Student: The target is a GyrI-like small molecule binding domain-containing protein from Clostridium.

Target sequence: MRSINVYKEIVFSNLIKISLNGCKDDIIPEVKSFYSCLKEKGIDTYPQIATNKMVKSVNDVSVEESEIYVVSSEDGLKKVEGLYKTYEELMWENVVMLEYNGVLLEFQNAVKELKQYIEKNNMKTISGFYTYIPHEIKGSDIFSRKIDMNCFVKIEQE

Starting minibinder: MSNVEDAQEAVRLFNLLFRAADDYEATSSRRNRKGIKEEMQYIIRQLQGLGVTKEEALDLVDKHLQ

Modelled complex:
Amino acid sequence: MRSINVYKEIVFSNLIKISLNGCKDDIIPEVKSFYSCLKEKGIDTYPQIATNKMVKSVNDVSVEESEIYVVSSEDGLKKVEGLYKTYEELMWENVVMLEYNGVLLEFQNAVKELKQYIEKNNMKTISGFYTYIPHEIKGSDIFSRKIDMNCFVKIEQE
Amino acid sequence: MSNVEDAQEAVRLFNLLFRAADDYEATSSRRNRKGIKEEMQYIIRQLQGLGVTKEEALDLVDKHLQ
Repeated sequence: MRSINVYKEIVFSNLIKISLNGCKDDIIPEVKSFYSCLKEKGIDTYPQIATNKMVKSVNDVSVEESEIYVVSSEDGLKKVEGLYKTYEELMWENVVMLEYNGVLLEFQNAVKELKQYIEKNNMKTISGFYTYIPHEIKGSDIFSRKIDMNCFVKIEQE
Repeated sequence: MSNVEDAQEAVRLFNLLFRAADDYEATSSRRNRKGIKEEMQYIIRQLQGLGVTKEEALDLVDKHLQ
């Protein structure tokens, strides 16, 4: 099941954020460290919102920029005070969102449909594409289970 | 078990793979193309560690480039 909707705004409360910049091998340990730190403090690491992109490097070395948000609680924000960037409230305005339920591998095809929708409607994107995963996916075969995932992007207002 | 928390990682790796595929198509230098292809192979190995077969990853690259 998949649908594409335009929202004037979407709002998340109590976000914990990490921003990472580096080579691919440098990013993975930092991401794992972030999640481990939150789990060690008793903070649920879902829902998750993430985006990444490759920035063309000067010397053929690709640099990755990555942002990860965890949606938490007031208590969660207190537990990480001073360690990570936090937001009591964060609003994304003028968002086109793919809402998806299905297998993970087909999600990439649904994202392609979102990009086609944006192109057909002459929309101009002004952010990277964010992936929202509301729940931990349990089980040994995450690629054959149906999961809920959203993909959203900010667009320029007319 | 090790795959359970890896859905975001899989999405991240696919984003990197598709960007590398776009760069491969856009690059005229044979030496640079070889380097990009090696990078794609590395990313595919990471996806295999999460349970994505090489065939599945390459099929998604092909669909992305269409």

Tutor: All the structures and binding outcomes we discuss are computed, not measured.

Student: The first variant has E5K, E9R and E56H. Binder E5 forms a salt bridge with target K39, E9 grazes target I28, and E56 rests against target L105. Does it retain, exceed or fall short of the starting design's binding?

Tutor: It is predicted to fall far short, with no reliable bound arrangement. Lysine at position 5 may repel target K39, though the substitutions cannot be judged separately.

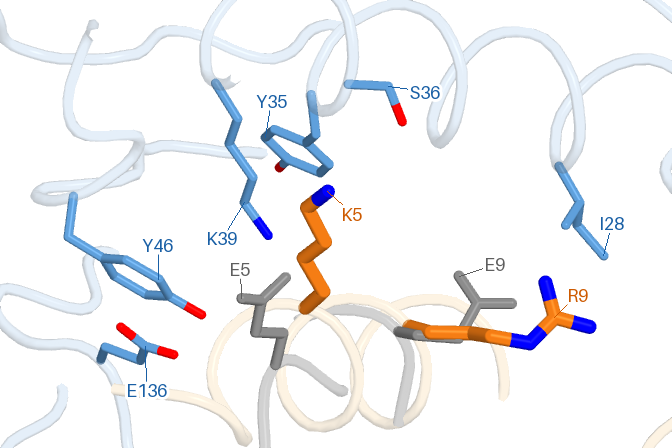
E5K and E9R overlaid on the earlier pose near target I28 and K39, with old side chains gray, new ones orange and target residues blue. In every panel, a dashed line is a polar contact in that particular model; the text goes by what most predictions agree on, which may be fewer bonds.

Student: Binder G51, in a loop, lightly touches target F143. How's binding affected by G51Y?

Tutor: Very negatively, in the prediction, and the binder finds no convincing placement. The loop may need glycine's flexibility or lack room for a ring.

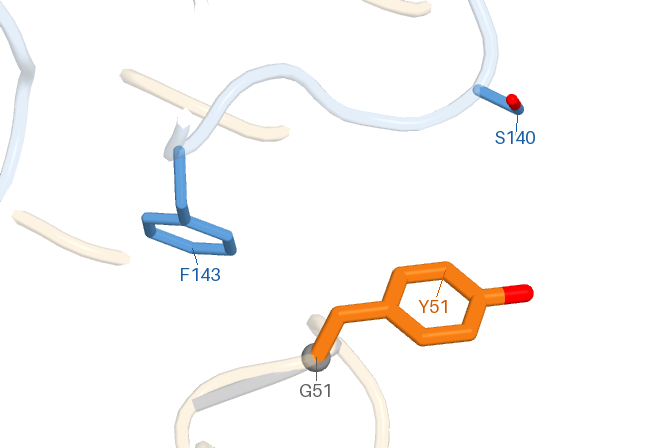
G51Y overlaid on the earlier pose near target S140 and F143.

Student: Binder R19 lies against target M54, and Y42 hydrogen-bonds to target D25. Should I expect R19Q with Y42W to boost binding?

Tutor: Yes, a large boost is predicted. Q19 keeps the contact with target M54 and hydrogen-bonds to its backbone, while W42 covers target K24 and D25. The new bond, the broader ring or both could help. This becomes the best design so far.

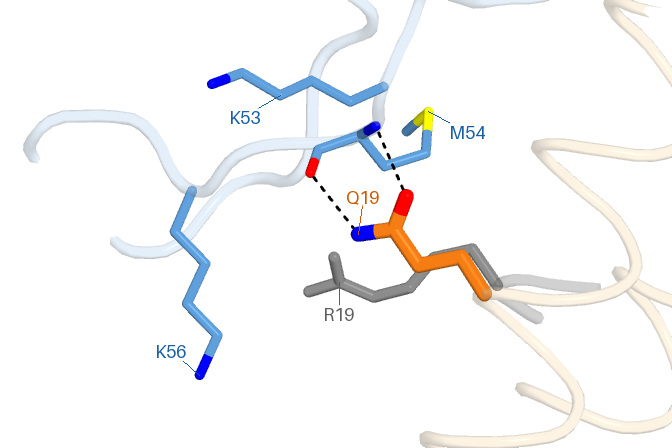
R19Q beside target K53, M54 and K56.

Student: Next come N15D, Q19A and E25R. Binder N15 hydrogen-bonds to target N52, Q19 has that backbone bond, and E25 has no lasting contact. How does this variant compare with the best design so far?

Tutor: Its predicted binding falls far short, without a dependable pose. Alanine cannot make glutamine's side-chain bond, and aspartate replaces a neutral hydrogen-bond donor with a charge that may be costly to bury.

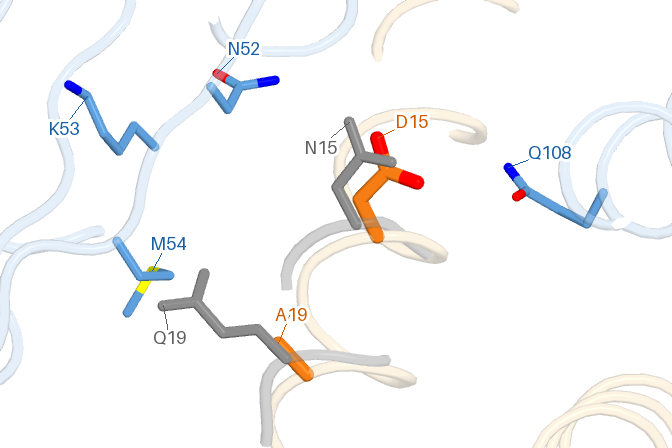
N15D and Q19A near target N52, M54 and Q108.

Student: How's binding affected by Q19S, L60V and K63L? Binder Q19 bonds to target M54, L60 meets target Q108, and K63's backbone bonds to target K112.

Tutor: Negatively, as modelled. S19 only brushes target M54, V60 still meets target Q108, and L63 leans on target N109. Serine's shorter reach may contribute, but it isn't isolated here.

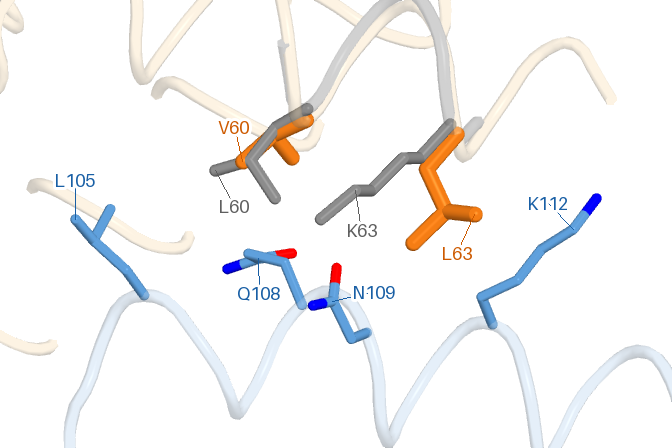
K63L and L60V near target Q108, N109 and K112.

Student: Should I expect a boost from L60N and K63S, at those same contacts with target Q108 and K112?

Tutor: No, expect essentially no change. N60 skims target L105 and Q108, while S63 keeps the backbone bond and adds a hydrogen bond to target N109. These helix 3 positions seem tolerant. Neither substitution is kept.

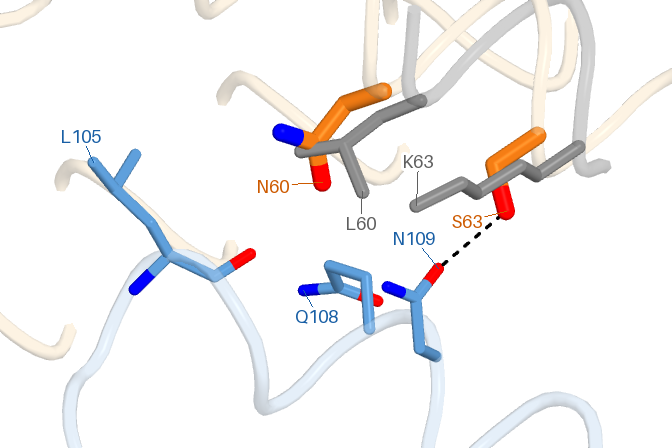
K63S and L60N near target L105, Q108 and N109.

Student: Binder E9 now sits against target I28, and E39 forms a salt bridge with target K24. Does the E9P, E39P variant match, beat or trail the best design so far?

Tutor: It trails far behind in predicted binding, with no trustworthy pose. Both positions lie in helices, which proline probably disrupts, and proline cannot form the salt bridge.

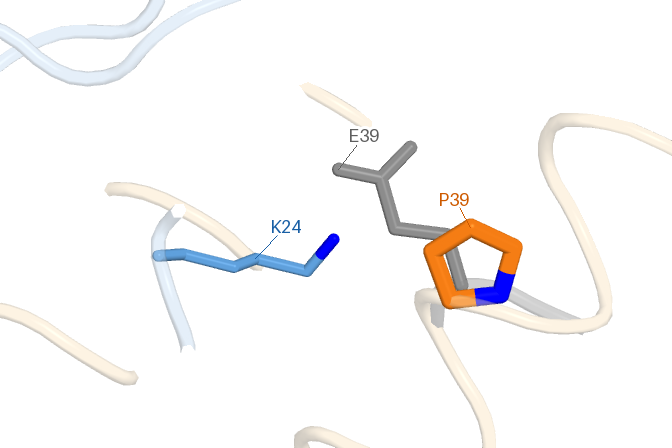
E39P overlaid on the earlier pose beside target K24.

Student: Binder D6 just reaches target I142. How's binding affected by D6W?

Tutor: The predicted effect is strongly negative, and no clear pose emerges. That faint contact doesn't explain it; perhaps the bulky ring crowds the nearby target loop.

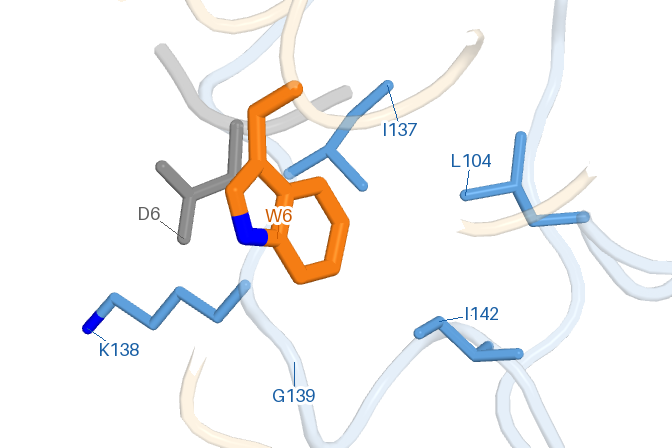
D6W near target I137, G139 and I142.

Student: Should I expect N15Q to boost binding, given binder N15's hydrogen bond to target N52?

Tutor: No, expect a steep decline. Q15 still bonds to target N52, but binder R12 loses its backbone bond to that residue and its contact with target I27, and binder L16 leaves target K24. The extra methylene probably nudges helix 1 out of place.

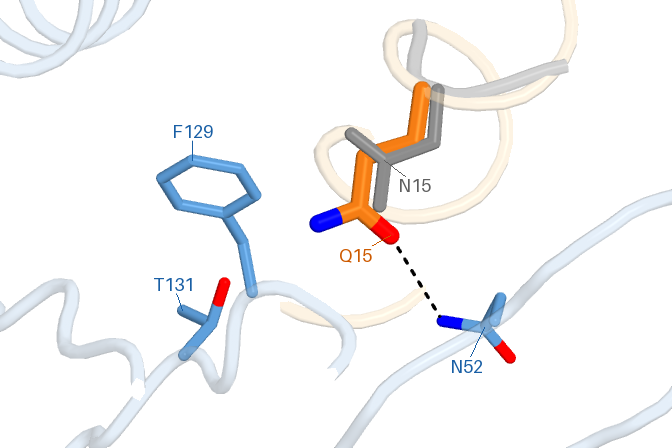
N15Q near target N52, F129 and T131.

Student: Binder Q8 bonds to the backbone of target T131 and touches target I133. Does Q8Y retain, exceed or fall short of the binding of the best design so far?

Tutor: It exceeds it in the prediction and is carried forward. Y8 nestles against target Q48, A50 and I68 and hydrogen-bonds to target S66, while binder N3 and V4 gain contacts. The ring likely fills space along the target's strands better.

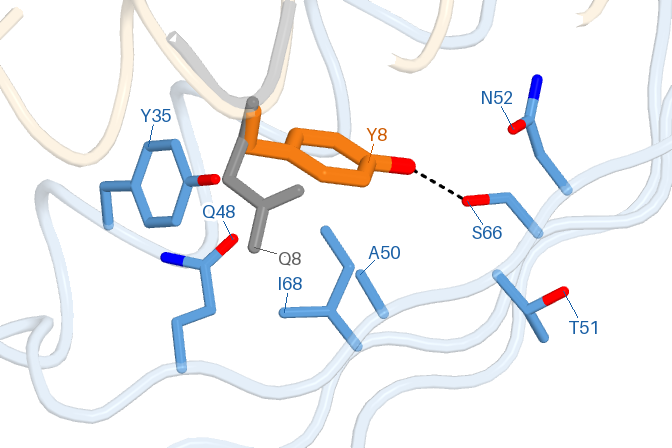
Q8Y among target Q48, A50, S66 and I68.

Student: Binder R12 forms a salt bridge with target E64, bonds to target K24's backbone, and contacts target I27 and N52. How's binding affected by R12M?

Tutor: Negatively, by prediction. M12 keeps the backbone bond to target N52 and lies against target A50, T51 and N52. That packing apparently cannot replace arginine's charge and hydrogen bonding.

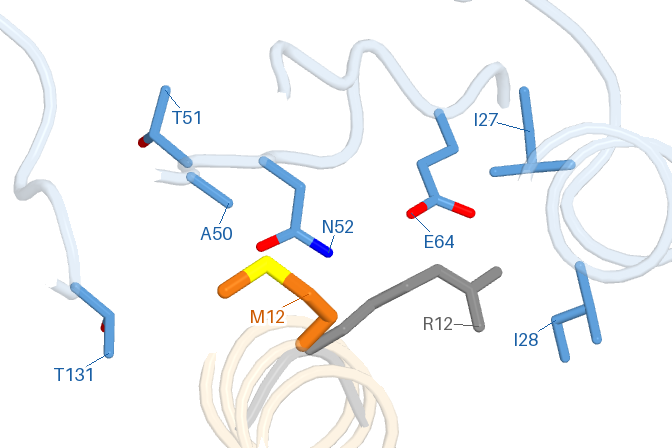
R12M near target I27, A50, N52 and E64.

Student: Should I expect a boost from D6K, F18L and L60V? Binder D6 grazes target I142, F18 touches target Q108, and L60 touches target L105 and Q108.

Tutor: Yes, a boost is predicted, and all three are kept. K6 still grazes target I142, L18 and V60 contact target Q108, binder N15 gains a hydrogen bond to that glutamine, and binder F14 reaches target L104. Smaller side chains may let the binder settle closer, though no single substitution can take the credit.

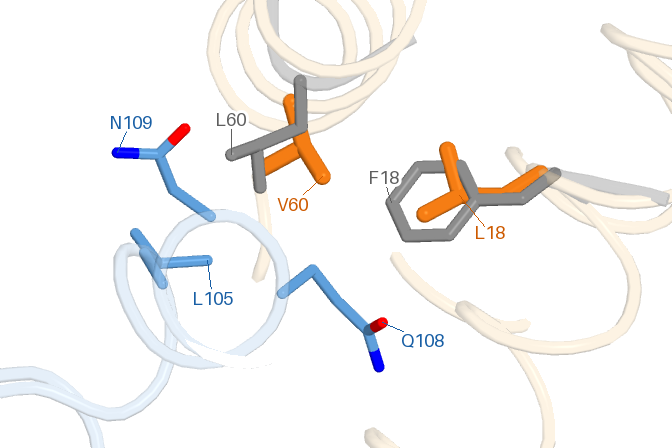
L60V and F18L near target L105, Q108 and N109.

Student: Binder A7 lightly touches target L104, I133, I137 and I142, while L16 rests on target K24, M54 and E64. How does A7I with L16V compare with the best design so far?

Tutor: Its modelled binding falls short. I7 fits against a hydrophobic patch including target L104, F143 and M149, but V16 keeps only target M54. Valine's shorter reach or crowding by isoleucine could outweigh the added contact.

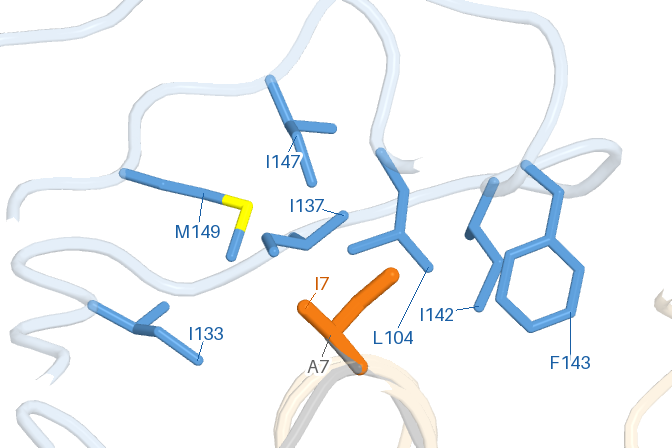
A7I among target L104, I133, F143 and M149.

Student: How's binding affected by Y8L, L16K and Q19A? Binder Y8 now bonds to the backbone of target Q48, T131 and I133, L16 has the contacts just described, and Q19 bonds to target M54.

Tutor: It isn't, really, in the prediction, so none is kept. L8 touches those same residues without hydrogen bonds, and A19 loses steady contact. K16 forms salt bridges with target D25 and E64, which may offset the losses.

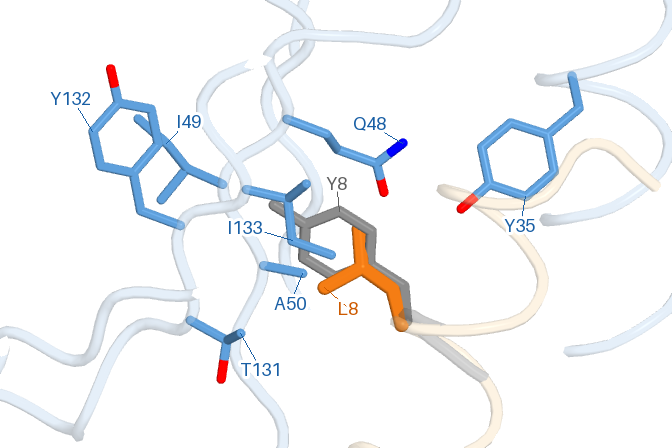
Y8L near target Q48, T131 and I133.

Student: Binder E5 pairs with target K39 and bonds to target T45, E39 pairs with target K24, and Q66's backbone bonds to target K112. Should I expect E5D, E39A and Q66V to boost binding?

Tutor: No, expect a decline. D5 touches target Y35 and bonds to target Q48, A39 has no stable contact, and V66 keeps the backbone bond. Losing the salt bridges is the likeliest cause.

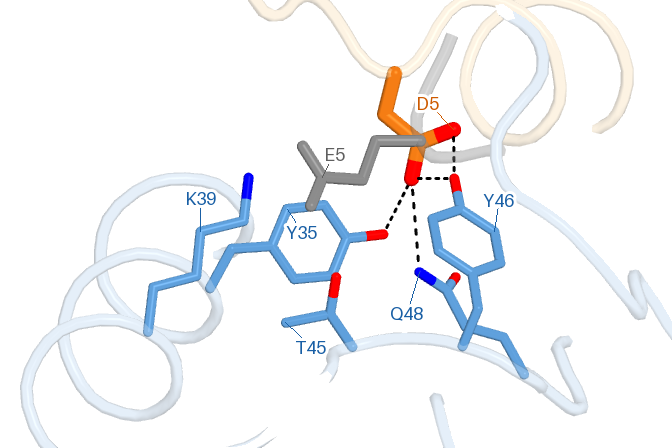
E5D near target Y35, K39, T45 and Q48.

Student: Binder V11 sits against target F107 and T131, while K63 pairs with target E106 and bonds through its backbone to target K112. Does V11Y with K63N match, beat or trail the best design so far?

Tutor: It is predicted to trail. Y11 additionally reaches target Q108 and M149, but binder Y8 loses its bonds to target Q48 and I133, and N63 only skims target N109 and K112. The new ring may displace Y8, and the lost bonds at position 63 may also matter.

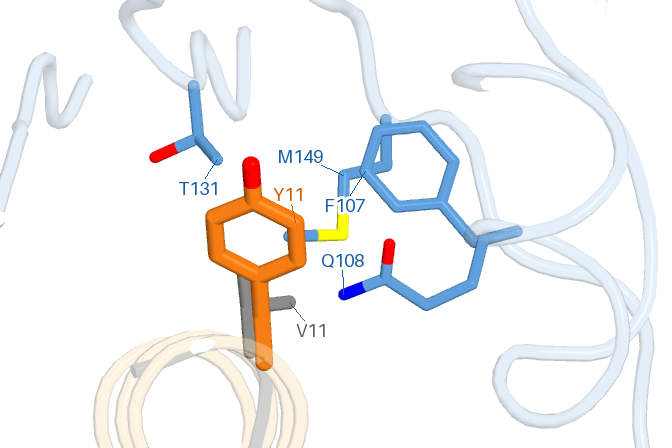
V11Y among target F107, Q108, T131 and M149.

Student: Which design is best overall?

Tutor: The one carrying D6K, Q8Y, F18L, R19Q, Y42W and L60V. It is predicted to bind far better than the start, with a confidently modelled interface.

Its sequence: MSNVEKAYEAVRLFNLLLQAADDYEATSSRRNRKGIKEEMQWIIRQLQGLGVTKEEALDVVDKHLQ

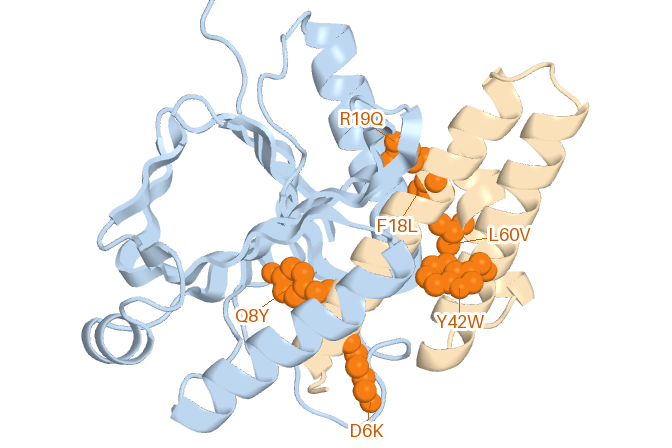
The whole final complex, with the target pale blue, the binder pale orange and side chains that differ from the start as orange spheres.

Student: What does this target want from a binder?

Tutor: The predictions favor an interface carried mainly by helix 1. Its polar anchors are glutamate at 5 for target K39, arginine at 12 for target E64, and asparagine at 15 for target N52 and Q108. Tyrosine at 8 suits the target's strands, compact valine at 11 suits target F107, and glutamine at 19 reaches target M54's backbone. Position 16 seems to need the reach of leucine or lysine.

On helix 2, the favored design sets glutamate at 39 and tryptophan at 42 against target K24. It places modest aliphatic side chains at 18 and 60 around target Q108. Many of these preferences come from combined substitutions, so they are tentative.

The predictions argue against prolines in the helices, large rings at 6 or 51, a longer side chain at 15, and giving up the salt bridges at 5, 12 and 39. Extra packing alone is no assurance of better predicted binding, especially when it costs well-placed polar contacts.